An antibody against this bacterial SnoaL-like domain-containing protein faced a mixed chemical problem. The site set aromatic and aliphatic side chains, which favor burial, beside arginines and aspartates, which are costly to take out of water without a polar partner. All structures and binding effects described here were predicted by computation, and none was measured in a laboratory.

The target sequence was: MPPEDIVAGQLAAYNRRDLEQFLSYYADPVRLCSFPSGEELADLSGPAFRPRYQALFESSPNLRATVSSRITLGDIVIDEELVTGFMGDRTIQAVAIYQVGPDKIERVWFVDRGLAARDQRREEQQ

The starting antibody Fv was: VH: QVQLVQSGAEVKKPGASVKVSCKASGYNFFASYINWMRQAPGQGLEWMGWILPFIEFAKYADKFQGRVTFTLDTSISTAYMELSRLRSDDTAVYYCARNDNKTLGLHYWGQGTLVTVSS VL: DVVMTQSPLSLPVTLGQPASISCRSSQSLVNNKGSNLLHWYLQKPGQSPQLLIYKVSNRASGVPDRFSGSGSGTDFTLKISRVEAEDVGVYYCMQDGGFINTFGQGTKLEIK

Predicted structure:
Amino acid sequence: MPPEDIVAGQLAAYNRRDLEQFLSYYADPVRLCSFPSGEELADLSGPAFRPRYQALFESSPNLRATVSSRITLGDIVIDEELVTGFMGDRTIQAVAIYQVGPDKIERVWFVDRGLAARDQRREEQQ
Amino acid sequence: QVQLVQSGAEVKKPGASVKVSCKASGYNFFASYINWMRQAPGQGLEWMGWILPFIEFAKYADKFQGRVTFTLDTSISTAYMELSRLRSDDTAVYYCARNDNKTLGLHYWGQGTLVTVSS
Amino acid sequence: DVVMTQSPLSLPVTLGQPASISCRSSQSLVNNKGSNLLHWYLQKPGQSPQLLIYKVSNRASGVPDRFSGSGSGTDFTLKISRVEAEDVGVYYCMQDGGFINTFGQGTKLEIK
């Protein structure tokens, strides 16, 4: 399965808030990291991955991530995302970098997890 | 049965620090923001900031930046607010509150924690 | 920062009469998505604040229909059609900027 199809599959599951289908696209354990530091986000990685996304889906009935641009090269997929309905009706912007193995996502880098919140503030100020 | 239960009243001297706890129950701790407010005697509500337990990310009001820190103990579903270099005008009731996911309003409030700063 | 200005700050009212509280923001609360994230809270004597009105005009669960909210942009109003003794307390508007939140100064409603 092409890497971009695996990433699109998990996005579709995310947009349905289908936790088991969403998790099925990820290696166990999956490592979620900050970019550019490369530090592992312990609050989202490994054993934290399921309970965090469970909470997100339960808290976010209108959750929707839309990809505004996608770059694919080999086993790397980079998505620029706009997420609406985040924990209620909040909007956040994210850039995610996926490293995709033969059939599952093995690692994700999020561009500095504080940037999405800052970008929302700048958008609302404009 | 969403509940936010705060730690008890504290008396502190100027220059000290205080750490107020806010224990959450009746909902998934990671499912919403925890906001912190304070209210000096006879005064209005003042927003101090929030913490997002999903990724343990905090935002502070500019007035408190550099003196306040929000932390979590996720194993006991508890948020903490620590205010340092206390002054007498930090005497206030401190509240935690969570957003309701449908309304985005602060639907659930802790009972408040009186912090008295006196020499 | 967005400044929220309430008026009046003190509101003595005769039981059974209407009351009206104004809240103005220093900046429009309509973001590029057309939302007004303005909430109203009541703090009764000796109690924690409670949500009354969310997103300008929606009553929170359990709030009587004598409470209503209206407004857009920078000007918002809370109305009580007939004041009851249990309505005594301090009313706050609050803007939710998604990132930074700001309360108005409060309006103390008293029965005269």

Residues are numbered sequentially along each chain, not by an antibody scheme, and antibody residues are marked heavy or light. At the start, heavy Leu52 and Phe54 in CDR-H2 lay against target Phe86 and Met87. Heavy Phe54 also reached target Leu44, Arg52, Tyr53 and Leu56, with a hydrogen bond from its backbone to that arginine. Target Arg90 rested against heavy Tyr33 and formed a salt bridge with light Asp96. Each design was built on and compared with the template, meaning the best design so far.

The first design combined heavy Ala31→Gln in CDR-H1 with light Gly97→Arg in CDR-L3, and the predicted effect was strongly negative. Heavy Ala31 had only grazed target Ala55, Ser59 and Met87, while light Gly97 had no lasting contact. The variant could not be placed reliably on the target, so its new contacts were unknown. Both swaps added bulk, making crowding one possible cause.

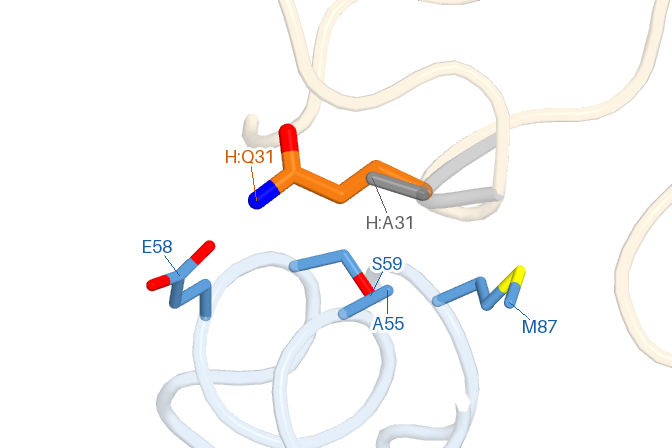
Heavy Ala31→Gln is overlaid on the template's pose near target Ala55, Glu58, Ser59 and Met87, with the old side chain gray, the new one orange and target residues blue. Dashes in these pictures mark polar contacts in a single prediction; the description keeps to bonds found in a majority of the models.

Heavy Phe30→Leu in CDR-H1, together with light Gly97→Leu, was predicted to diminish binding sharply. The ring of heavy Phe30 had leaned on target Arg52. An aromatic face suits the flat, charged end of arginine in a way that leucine cannot reproduce, although no dependable complex emerged to support that explanation.

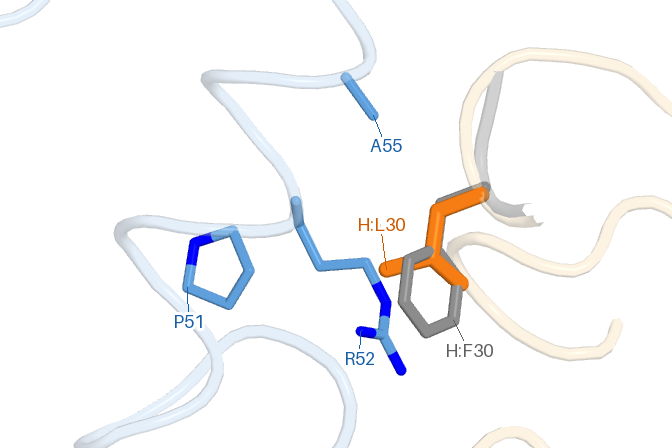
Heavy Phe30→Leu is overlaid on the template's pose beside target Pro51, Arg52 and Ala55.

Within CDR-H1, heavy Asn28→Leu and Ala31→Thr had a large negative predicted effect. Heavy Asn28 had sat against target Ala55, a helix residue that heavy Ala31 also brushed. One swap removed a polar amide and the other put a branched side chain close to the helix. Either might have spoiled the fit, and the binding geometry was left uncertain.

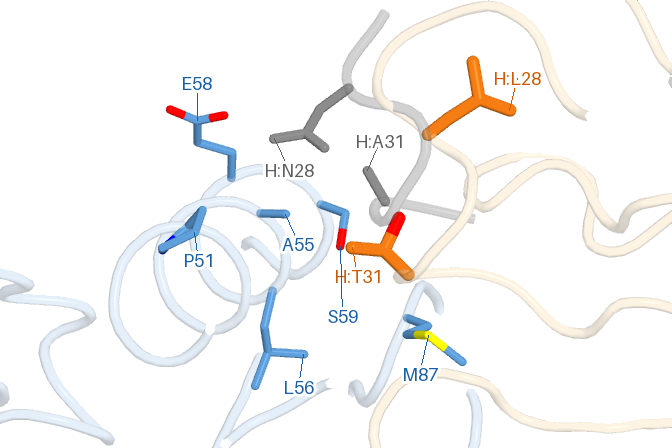
Heavy Asn28→Leu and Ala31→Thr are shown with target Pro51, Ala55, Ser59 and Met87.

The next design carried heavy Phe30→Tyr and, in CDR-L3, light Ile100→Pro. It was predicted to diminish binding greatly. Tyrosine kept the ring that had met target Arg52 but added a hydroxyl needing room and a partner. Light Ile100 had not steadily touched the target, though proline could have reshaped its loop. Without a trustworthy model, these possibilities could not be separated.

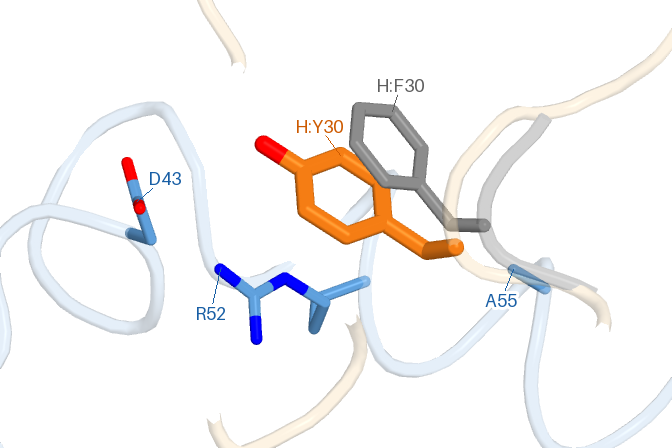
Heavy Phe30→Tyr appears with target Asp43, Arg52 and Ala55.

For heavy Ala31→Asn with heavy Phe57→Thr in CDR-H2, the predicted effect was severely negative. Heavy Phe57 had no persistent target contact to lose, and the variant found no convincing placement. Glutamine, threonine and asparagine at heavy 31 had now all accompanied losses. This suggested limited room near target Ala55, Ser59 and Met87, though each had come with a second swap.

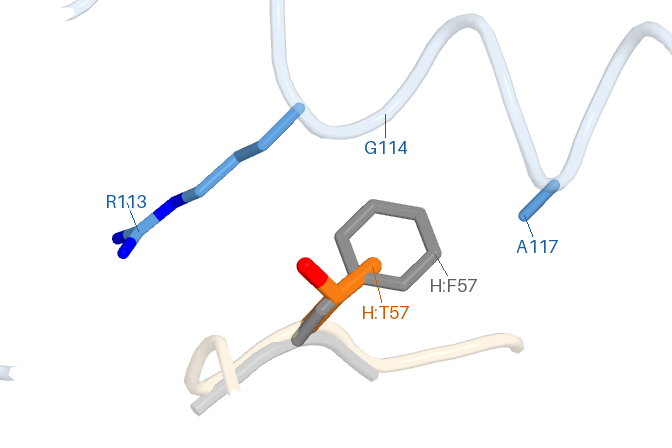
Heavy Phe57→Thr is superimposed on the template's pose near target Arg113, Gly114 and Ala117.

Pairing heavy Phe30→Trp with light Ile100→Gln was predicted to diminish binding by a wide margin. Tryptophan can stack well on arginine, but its larger ring may not have fitted where phenylalanine met target Arg52. The light swap also made a hydrophobic loop position polar. How this antibody would sit remained unresolved.

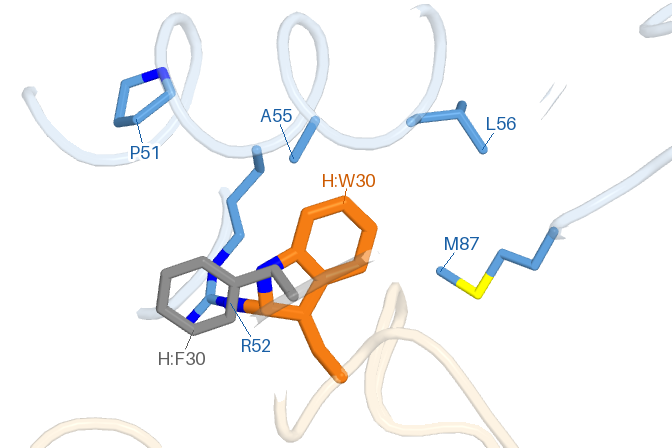
Heavy Phe30→Trp is drawn among target Pro51, Arg52, Ala55, Leu56 and Met87.

Heavy Tyr33→His in CDR-H1 and heavy Lys102→Glu in CDR-H3 gave a strongly negative predicted effect. Histidine offered target Arg90 a smaller, more polar ring than tyrosine had, plausibly a poorer surface for a cation. Heavy Lys102 had no regular target partner, so any cost of reversing its charge was probably indirect. The modelled complex was too uncertain to say more.

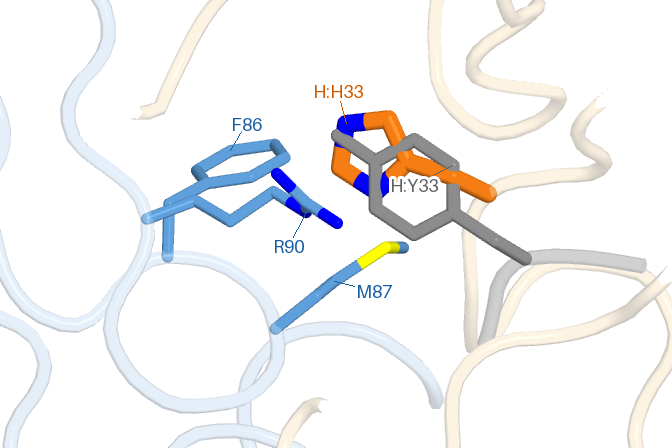
Heavy Tyr33→His is shown beside target Phe86, Met87 and Arg90.

Heavy Phe30→Tyr returned alongside light Asp96→Pro in CDR-L3, and the pair was predicted to diminish binding steeply. No reliable arrangement was found, but proline could not have kept the aspartate's salt bridge to target Arg90. Every design replacing heavy Phe30 had also fared badly, which hinted at a preference for phenylalanine without isolating it.

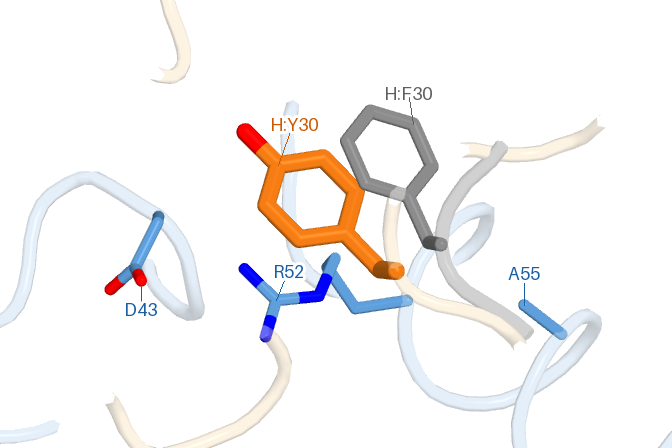
Heavy Phe30→Tyr is pictured near target Asp43, Arg52 and Ala55.

With light Lys33→Ser in CDR-L1 and light Gly98→Lys in CDR-L3, the predicted effect was heavily negative. Light Lys33 had made no stable contact, whereas light Gly98 had skimmed target Arg90. A lysine there might have repelled the arginine or restricted the backbone, though the variant's position on the target could not be established.

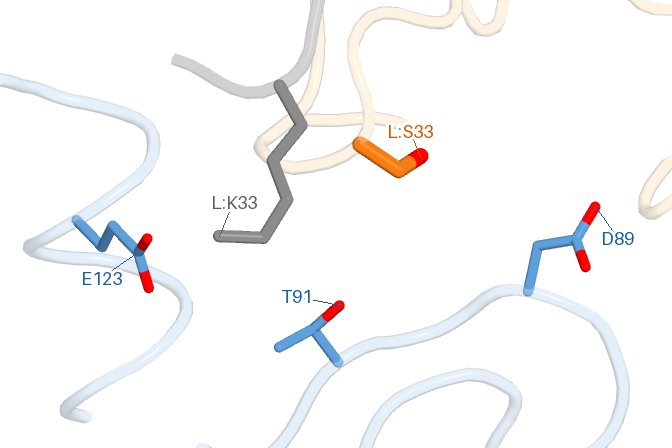
Light Lys33→Ser is laid over the template's pose with target Asp89, Thr91 and Glu123.

Heavy Asn101→His in CDR-H3 plus light Ile100→Tyr was predicted to diminish binding drastically. Heavy Asn101 had nestled against target Ser59, where a ring may have been harder to accommodate. No credible complex was available, so the contacts could not settle the cause. The starting antibody remained the template.

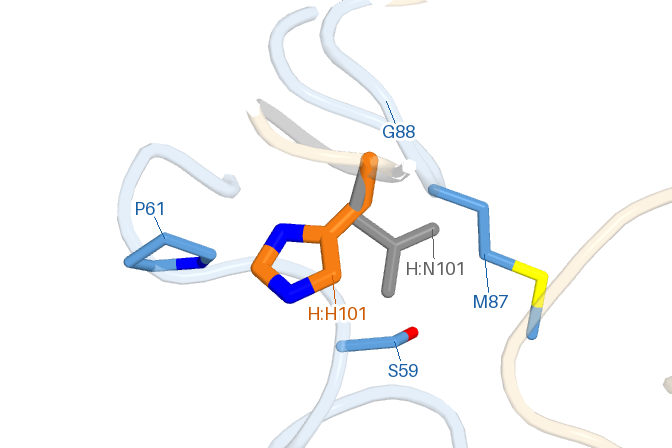
Heavy Asn101→His appears among target Ser59, Pro61, Met87 and Gly88.

Heavy Tyr33→Phe with light Gly97→Leu was predicted to boost binding, and this design became the template. Without its hydroxyl, the heavy 33 ring still lay against target Arg90 and now also met target Phe86, a neighbor suited to a nonpolar ring. Light Leu97, like the glycine before it, made no sustained contact.

The antibody also shifted. Heavy Asn101 moved from target Ser59 to Met87, light Phe99 gained target Ile92, and heavy Phe54 lost target Phe86. The heavy swap offered the more direct explanation, but the leucine could have acted through loop shape. Its presence here also made heavy Phe30→Leu, its earlier companion, the likelier cause of that design's loss.

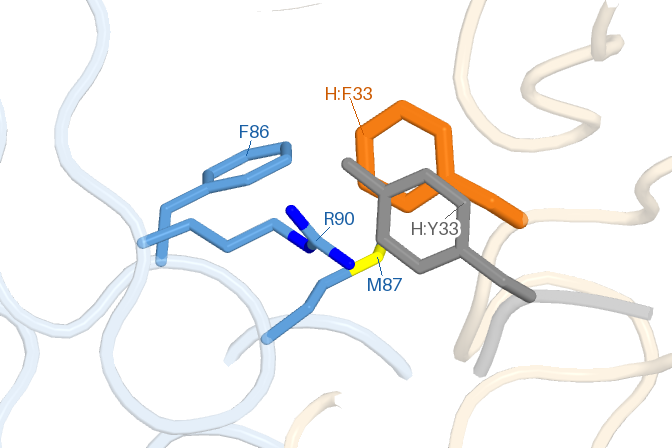
Heavy Tyr33→Phe is shown with target Phe86, Met87 and Arg90.

For heavy Ser32→Arg in CDR-H1 and heavy Pro53→Val in CDR-H2, the predicted effect was strongly negative. The serine had only brushed target Met87, and the proline target Arg52. The variant had no well-defined docking position. A long, charged side chain may have crowded the methionine, or losing proline may have loosened the turn that presented heavy Phe54.

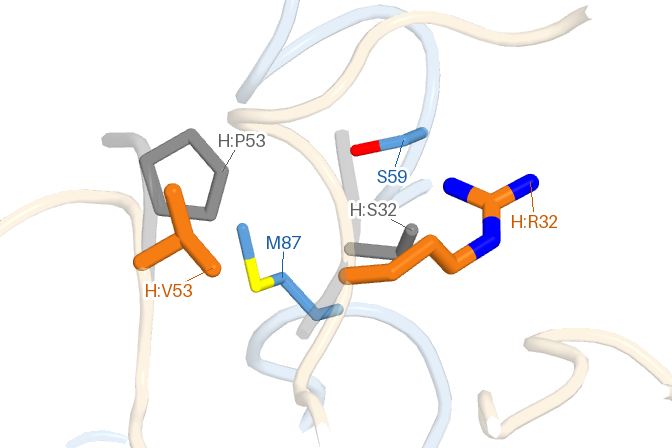
Heavy Ser32→Arg and Pro53→Val are drawn with target Ser59 and Met87.

In CDR-H3, heavy Asn99→Glu and Leu104→Arg had a positive predicted effect, and both were carried forward. Where the asparagine had scarcely reached target Arg90, the longer, acidic glutamate formed a salt bridge. Heavy Arg104 kept the contact that leucine had made with target Arg90 in the template, and added salt bridges to target Asp89 and Asp119.

Matching these charges seemed to carry costs as well. Heavy Arg104 brought its positive charge close to target Arg90, and as the antibody repositioned, light Asp96 lost its own salt bridge to that residue.

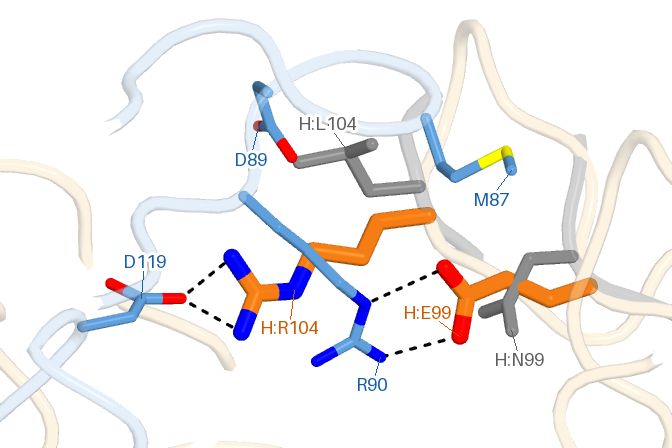
Heavy Asn99→Glu and Leu104→Arg appear with target Met87, Asp89, Arg90 and Asp119.

At the same positions, heavy Glu99→Ala and Arg104→Gln left predicted binding about unchanged, so the template stayed. Heavy Ala99 hardly touched target Arg90, and the salt bridges from both positions were gone. Heavy Gln104 instead lay along target Gly88, Asp89 and Arg90, hydrogen bonding to the aspartate's backbone. The salt bridges therefore appeared dispensable. Perhaps the new hydrogen bond, less repulsion and a smaller cost of shedding water made up for them.

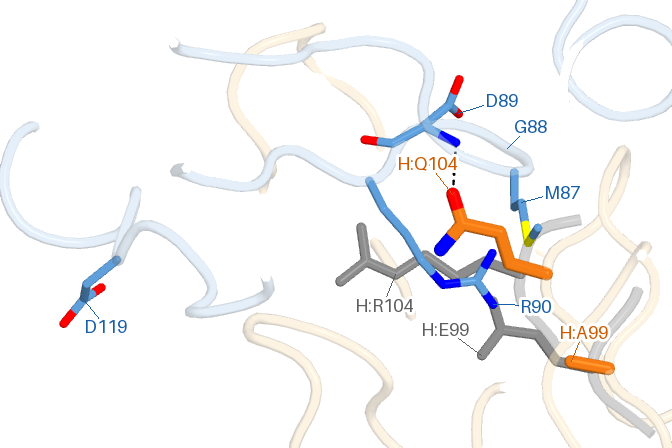
Heavy Glu99→Ala and Arg104→Gln are shown near target Gly88, Asp89, Arg90 and Asp119.

Light Asn31→Ser in CDR-L1 with light Gly98→His had a roughly neutral predicted effect, and the design was not kept. Light Asn31 had hydrogen bonded to target Asp119, and light Gly98 had done so backbone to backbone. Those bonds disappeared, and the shorter serine found no steady partner. In exchange, light His98 rested on target Arg121 and hydrogen bonded to target Gln125, while light Asp96 regained its salt bridge to target Arg90. Gains and losses apparently cancelled.

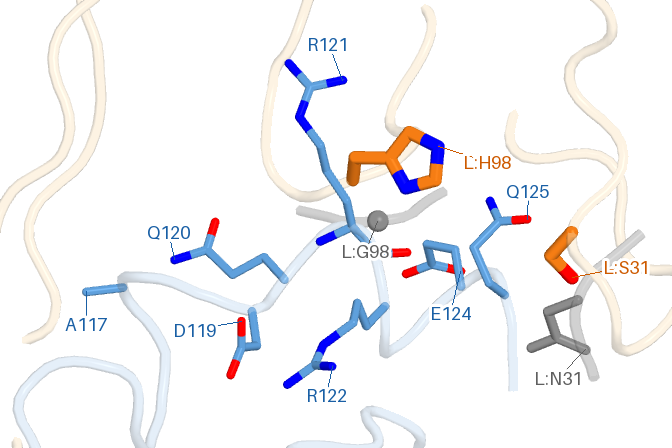
Light Asn31→Ser and Gly98→His are pictured with target Asp119, Gln120, Arg121 and Gln125.

Heavy Ile55→Phe in CDR-H2, combined with light Gly98→His, was predicted to boost binding, and both swaps entered the template. The isoleucine had merely grazed target Leu44. Phenylalanine reached target Phe86, Ile92, Phe110 and Leu115, a hydrophobic cluster well suited to burying a broad ring. Light His98 traded the glycine's backbone bond with target Asp119 for contact with target Gln120 and Glu123. Filling the cluster was a plausible source of the gain, but neither swap was tested alone.

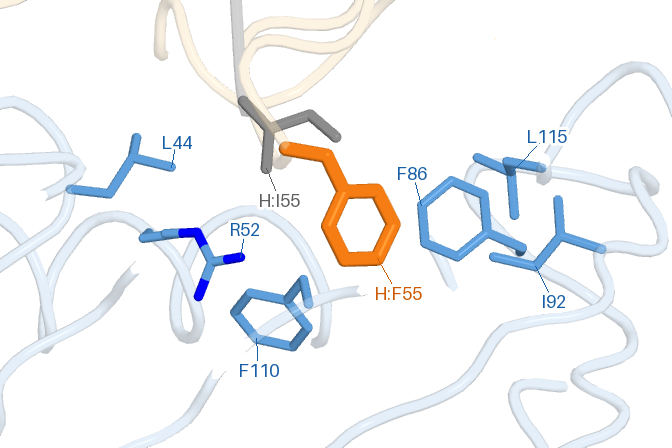
Heavy Ile55→Phe is drawn among target Leu44, Phe86, Ile92, Phe110 and Leu115.

This last design was the best overall, carrying heavy Tyr33→Phe, Ile55→Phe, Asn99→Glu and Leu104→Arg with light Gly97→Leu and Gly98→His. Together they were predicted to boost binding greatly over the start, although the modelled interface was only moderately certain.

The final sequence was: VH: QVQLVQSGAEVKKPGASVKVSCKASGYNFFASFINWMRQAPGQGLEWMGWILPFFEFAKYADKFQGRVTFTLDTSISTAYMELSRLRSDDTAVYYCAREDNKTRGLHYWGQGTLVTVSS VL: DVVMTQSPLSLPVTLGQPASISCRSSQSLVNNKGSNLLHWYLQKPGQSPQLLIYKVSNRASGVPDRFSGSGSGTDFTLKISRVEAEDVGVYYCMQDLHFINTFGQGTKLEIK

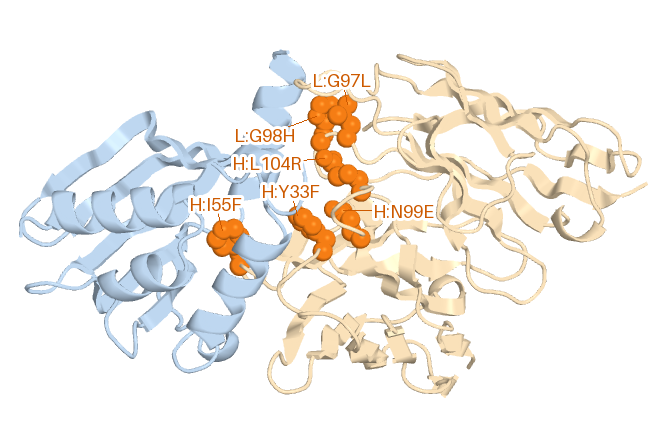
The whole final complex is shown with the target pale blue, the antibody pale orange and the side chains that differ from the start as orange spheres.

Against this target, the predictions favored a hydrophobic center built on CDR-H2. In the final model, heavy Leu52 and Phe54 covered target Phe86 and Met87, while an aromatic ring at heavy 55 extended to target Ile92, Phe110 and Leu115. They also favored phenylalanines against the target's arginines, with heavy Phe30 on Arg52, and heavy Phe33 and light Phe99 on Arg90.

Around target Asp89 and Arg90, the favored designs had a long polar side chain at heavy 104, either arginine paired with heavy Glu99 or glutamine paired with heavy Ala99. Light Lys55 supplied a further salt bridge to target Asp89, and histidine was accommodated at light 98 beside target Gln120 and Glu123.

Because swaps always came in pairs, the warnings were tentative. The predictions argued against replacing heavy Phe30, enlarging heavy Ala31, putting histidine at heavy 33 or 101, or placing a long cation at heavy 32 or light 98. Designs that replaced light Ile100, removed heavy Pro53 or introduced proline into CDR-L3 were also disfavored, suggesting that a position with little target contact was not necessarily free to change.